Student: What is the target, and where does the binder sit?

Tutor: It is a fungal protein with a Nudix hydrolase domain. The site is a largely hydrophobic face of its strands, bordered by loops and the start of a helix. All structures and binding effects here are computed, not measured in a laboratory.

Student: Here is the target: MSTQQQVRVGIALFILHPSSTPSNPTFLLGRRKGSHGAGTYALPGGHLEFGEDPATCAGREAMEETGLEVVDIEFFTATNDYMPDEGKHYITLWMVGRRKDESVEAEVMEKDKCEGWEWCAWEKFVEEAGEEREVEGRRYFLPMRNLLRQRAGVIPSPR

And the starting 64-residue minibinder: SNQYVEPVAEILRENLEELLEDGDATEEDIREYMQSALGIFKPLGAEDEFLDYFSEEEKERYLN

Predicted structure:
Amino acid sequence: MSTQQQVRVGIALFILHPSSTPSNPTFLLGRRKGSHGAGTYALPGGHLEFGEDPATCAGREAMEETGLEVVDIEFFTATNDYMPDEGKHYITLWMVGRRKDESVEAEVMEKDKCEGWEWCAWEKFVEEAGEEREVEGRRYFLPMRNLLRQRAGVIPSPR
Amino acid sequence: SNQYVEPVAEILRENLEELLEDGDATEEDIREYMQSALGIFKPLGAEDEFLDYFSEEEKERYLN
């Protein structure tokens, strides 16, 4: 009996707040709803579509999910995200960009998939994700935890 | 820019090596994985970088 072996590409976008610094960027974060990883925090993102450039995908998903136009989108790293409890395996491309209009705030455009958007500092994310057990804080979607483990010292920098 | 291609190709090769070491994986499983992995790079015009990890014999065995 053969096992179906599928790997897919996921896109996750760090939308950086203008207060970001190279060692402590602030980025948009939202709580997942309705699918795998429900109740955990993740970035705007989704699946790479056939023939689509990753930066284009990141911008499209950001608009669809947050209503934000994001510009200057660049790749900065990739992670291997095997999620056997969900029956899923992704390679996640981590992209970084900024709002075209920094006075515009994110909206929950897909209410069945996201509970809200908030700004999160990198140092807070690292602190919360590093305490996997019993923390009175946010629980992070597995790829975000894998980012810290697999890419120590790689930080989404402004510019 | 295609800065993601080399990091992604490396990850996919490492996953293949783990699959090859799995005693329960069939040759069909390996072919399905290879086709999925190649499919990631074809629309991006970057399949050559992934294929550089494989000998001509491996490509013949798993991609045909």

What about Ile40→Leu, in the binder's second helix?

Tutor: The mutant is predicted to bind more weakly. Ile40 rests against target Val9, while the leucine version cannot be placed reliably, so its contacts are unknown. Moving the branch point may spoil the fit.

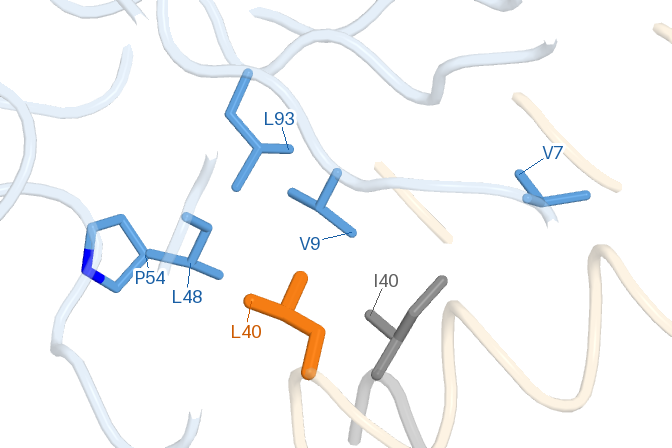
Binder Ile40→Leu near target Val7 and Val9, with the old side chain gray, the new one orange and target residues blue. Here and below, any dashes link polar atoms that lie close in one sampled model; only those that persist from model to model count as bonds in the text.

Student: And Pro7→Ala, in the first helix?

Tutor: Computed binding goes up, and this becomes the parent. Proline lies against target Phe75, whereas alanine only grazes Phe75 and Ala78. Binder Glu32 gains target Thr3 and Ile40 gains Val7, while binder Asn15 loses its hydrogen bond to His89 and Asp29 leaves Gln5. The benefit may come from the binder settling differently.

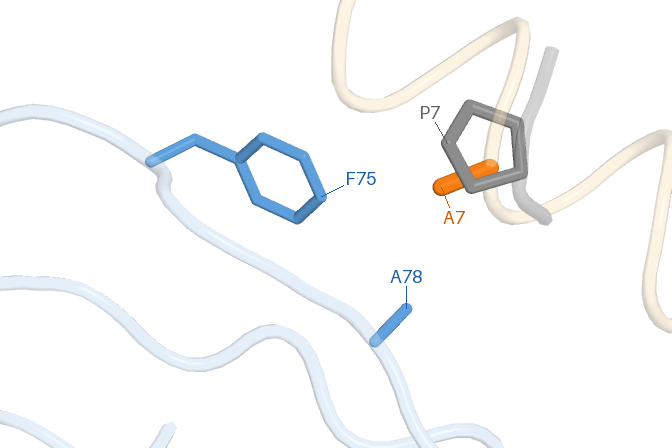
Binder Pro7→Ala beside target Phe75 and Ala78.

Student: What does Ile11→Thr do, a turn further along?

Tutor: Predicted binding falls sharply. Ile11 covers target Ala78, Thr79, Asn80 and Ile91. The mutant has no dependable placement, but a smaller, polar side chain plausibly covers that patch poorly.

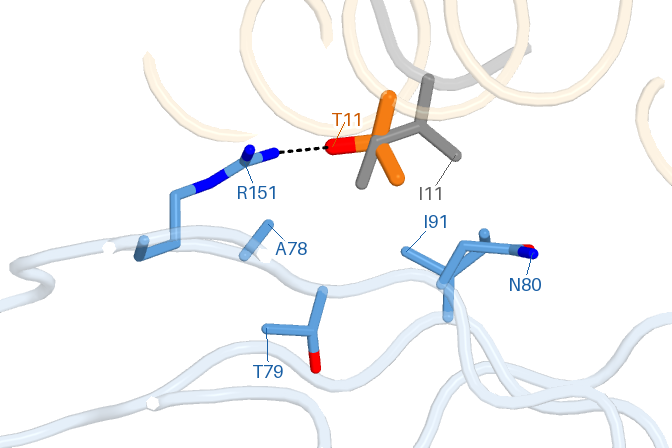
Binder Ile11→Thr with target Ala78, Thr79, Asn80 and Ile91.

Student: And Ile11→Met?

Tutor: Computed binding goes down, again with an uncertain placement. Methionine is hydrophobic but long and flexible, so the patch seems to need isoleucine's shape as well as its greasiness.

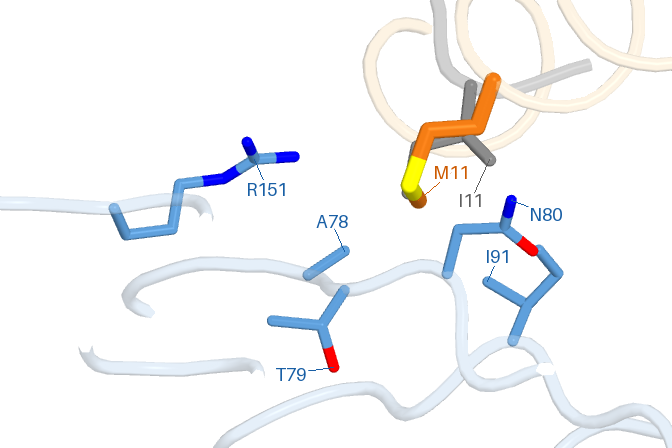
Binder Ile11→Met with target Ala78, Thr79, Asn80 and Ile91.

Student: What about Ile11→Leu, Leu12→Val and Leu44→Phe together?

Tutor: That mutant is predicted to bind much more weakly. In the parent, Ile11 and Leu12 both meet target Ile91, and Leu44, in the second helix, brushes Leu48 and Pro54. The new arrangement is unreliable, and no single replacement can be blamed. Ile11 stays.

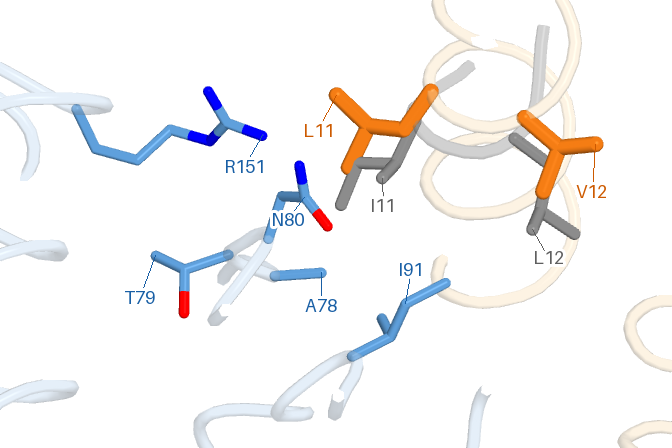
Binder Ile11→Leu and Leu12→Val, laid onto the parent's pose, near target Ala78, Asn80 and Ile91.

Student: How does Ala7→Phe fare?

Tutor: It is predicted to bind more weakly. The ring presses against target Phe75, Thr77 and Ala78, where alanine made only light contact. Its bulk may keep the helix from seating well.

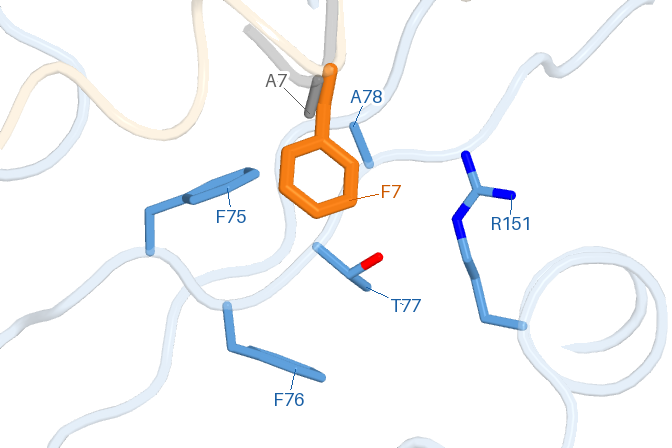
Binder Ala7→Phe beside target Phe75, Thr77 and Ala78.

Student: And Ile40→Val?

Tutor: Down goes computed binding, with no trustworthy placement. The parent's Ile40 spans target Val7 and Val9. With both leucine and valine falling short, isoleucine's length and branching probably both matter.

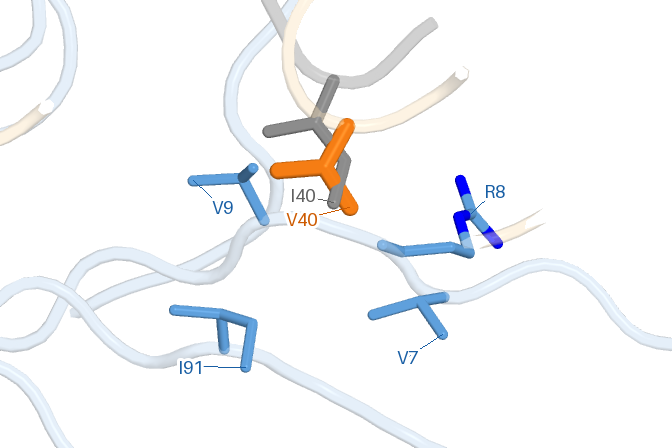
Binder Ile40→Val near target Val7, Val9 and Ile91.

Student: What about Pro43→Leu, in the second helix?

Tutor: Computed binding goes up greatly, making this the new parent. Proline touched only target Phe50, while leucine reaches Val9, Leu48, Glu49 and Phe50. It likely fills a hydrophobic corner, and removing proline may also steady the helix. Elsewhere, binder Leu19, Asp29 and Glu32 come against target Gln5.

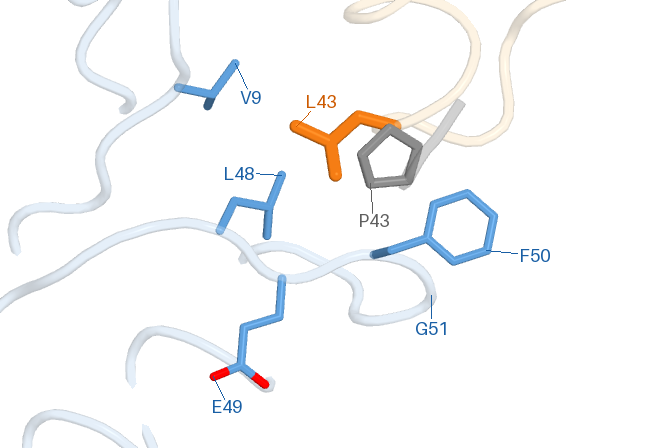
Binder Pro43→Leu with target Val9, Leu48, Glu49 and Phe50.

Student: And Glu17→Lys, in the first helix?

Tutor: Predicted binding is essentially unchanged, and the parent stays. Neither side chain keeps in contact with the target, which probably explains why reversing the charge matters so little.

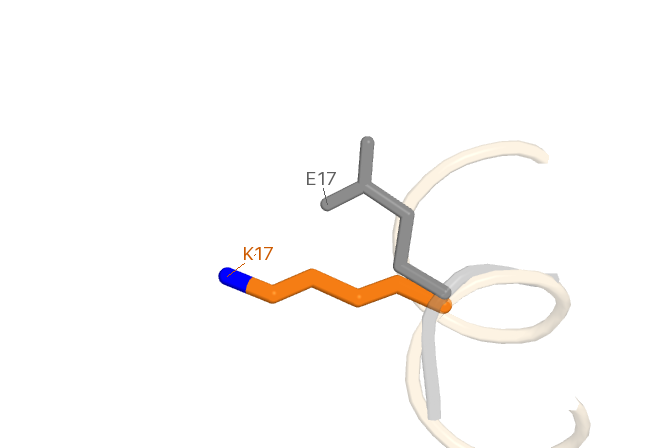
Binder Glu17→Lys, with no target residue close enough to draw.

Student: What happens with Ala7→Pro, Asp24→Glu and Lys42→Gln?

Tutor: The mutant is predicted to bind more tightly, and all three carry forward. Position 7 meets target Phe75 with either residue. Position 24, in a loop, loses a faint touch on Met1, and position 42, in the second helix, still skims Phe50. Binder Tyr4 gains target Met95. The credit cannot be divided, so this does not show that proline itself beats alanine.

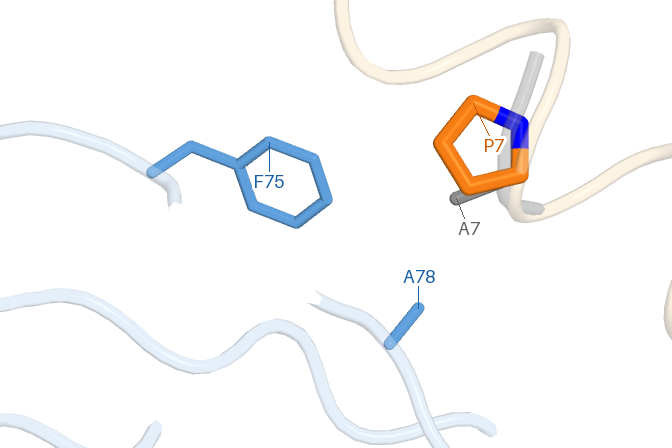
Binder Ala7→Pro beside target Phe75 and Ala78.

Student: And Tyr4→Ile, early in the first helix?

Tutor: Computed binding goes down. Tyrosine lies against target Pro54, Phe75, Leu93 and Met95, and isoleucine keeps all but Met95. A long aromatic side chain seems to fill this hydrophobic patch better.

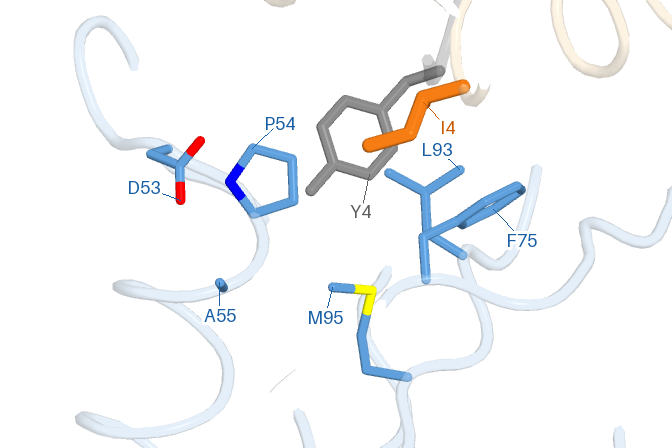
Binder Tyr4→Ile with target Pro54, Phe75, Leu93 and Met95.

Student: What about Leu19→Ser, later in that helix?

Tutor: Much weaker binding is predicted. Leucine leans on target Gln5, and serine does not. Binder Asp29 and Glu32 lose Gln5 too, and Glu32 loses Gln6, suggesting that leucine helps organize this whole edge.

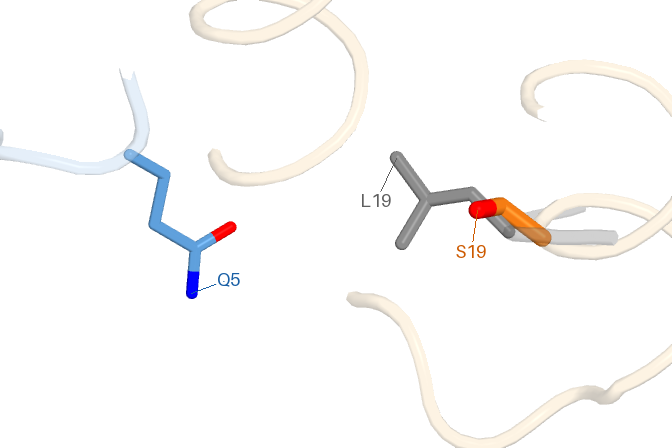
Binder Leu19→Ser near target Gln5.

Student: And Gln3→Leu, in the opening loop?

Tutor: This one is predicted to bind more weakly. Both side chains sit against target Phe75, so the contacts don't explain the drop.

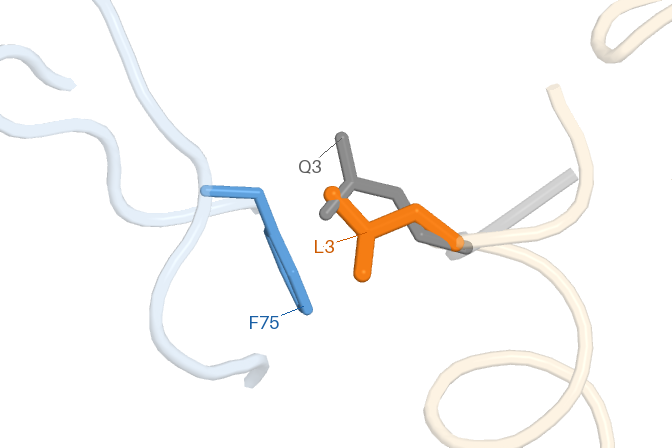
Binder Gln3→Leu beside target Phe75.

Student: How about Pro7→Val?

Tutor: Computed binding goes down steeply. Valine keeps target Phe75 and adds Ala78, but binder Tyr4 loses Met95 and Glu32 loses Gln6. Like phenylalanine, it may take up room the helix needs, which the compact alanine and proline leave free.

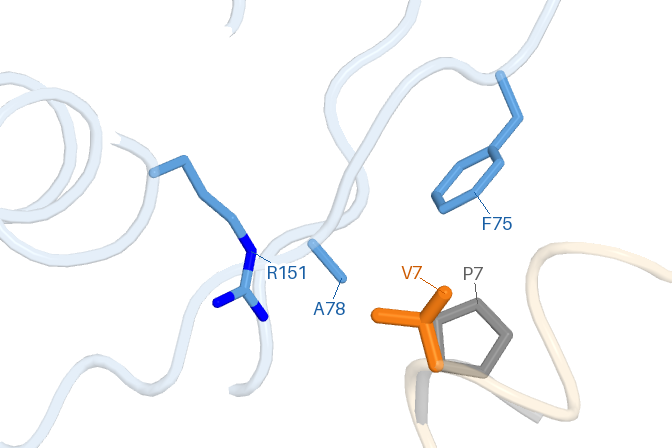
Binder Pro7→Val beside target Phe75 and Ala78.

Student: And Gln3→Arg?

Tutor: The prediction is weaker binding. Arginine keeps the contact with target Phe75 and adds a hydrogen bond to its backbone. An exposed hydrogen bond competes with water and may be worth little, but the contacts leave the loss unexplained.

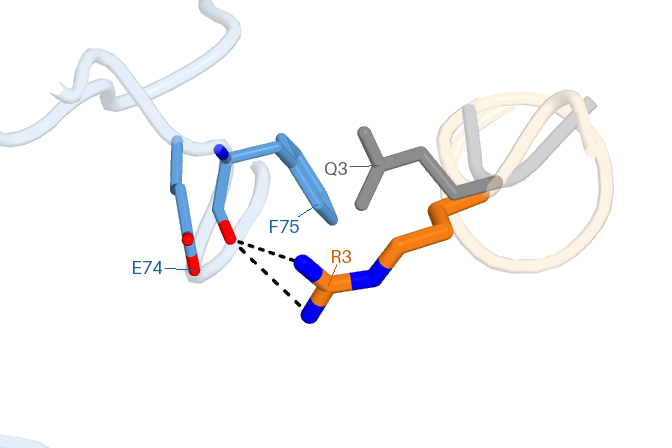
Binder Gln3→Arg near target Glu74 and Phe75.

Student: What does Leu44→Ala do?

Tutor: Computed binding drops a long way. Leucine only brushes target Leu48, alanine has no lasting contact, and binder Tyr4 loses Met95. So large an effect suggests that Leu44 supports the binder's own shape behind the interface.

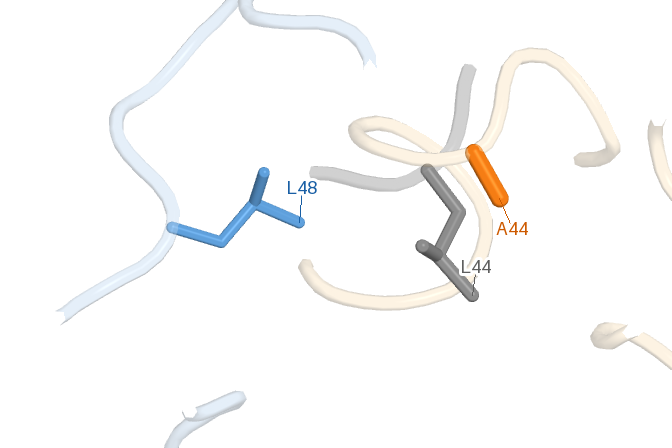
Binder Leu44→Ala near target Leu48.

Student: And Asn15→Gln, Glu32→Asn and Tyr33→Met together?

Tutor: The mutant is predicted to bind far more weakly. In the first helix, Gln15 keeps the hydrogen bond to target Asn80. In the second, Asn32 only grazes Gln5, where glutamate met Gln5 and Gln6, and Met33 gives up tyrosine's contact with Val7. Binder Leu19 and Asp29 lose Gln5, and Ser36 trades Gln6 for Val7. The hold on the target's N-terminal stretch seems to loosen, though no replacement is isolated.

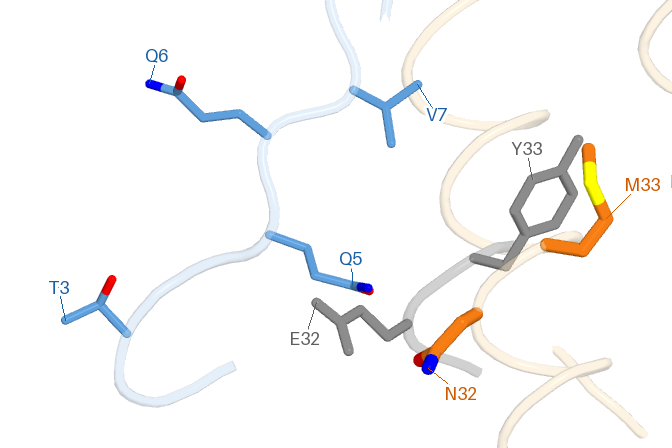
Binder Glu32→Asn and Tyr33→Met near target Gln5, Gln6 and Val7.

Student: Which design comes out best?

Tutor: The one carrying Pro43→Leu, Asp24→Glu and Lys42→Gln, with proline back at position 7. It is predicted to bind much more tightly than the start, and its modelled interface is confident.

Its sequence is: SNQYVEPVAEILRENLEELLEDGEATEEDIREYMQSALGIFQLLGAEDEFLDYFSEEEKERYLN

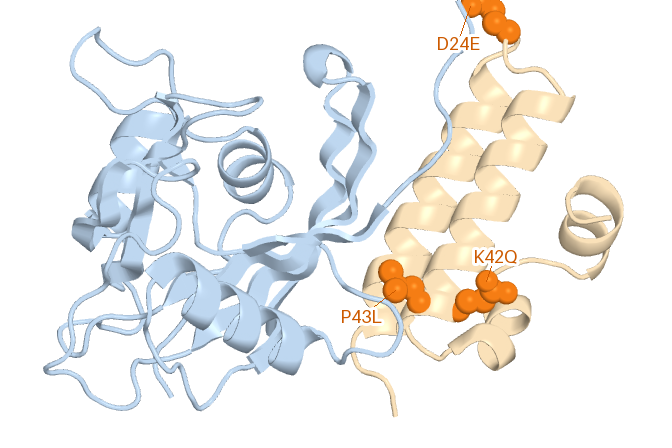
The final complex, with the target pale blue, the binder pale orange and side chains that differ from the start as orange spheres.

Student: So what does this target want from a binder?

Tutor: The predictions favor well-fitted hydrophobic side chains. On the first helix, that means aromatic Tyr4 against target Pro54, Phe75, Leu93 and Met95, and Ile11 over Ala78 to Asn80 and Ile91, flanked by binder Val8 and Leu12. On the second, it means Ile40 against target Val7 and Val9, and Leu43 against Val9, Leu48 and Phe50, with Leu44 apparently supporting them.

At the edges, the best design has Gln3 beside target Phe75 and Asn15 hydrogen-bonded to Asn80. Its Leu19, Asp29, Glu32, Tyr33 and Ser36 hold the target's Gln5 to Val7, with Ser36 bonding to the backbone.

The predictions argue against phenylalanine or valine at binder position 7, leucine or arginine at 3, reshaping either isoleucine, and shrinking Tyr4, Leu19 or Leu44. Added contacts alone do not ensure tighter computed binding.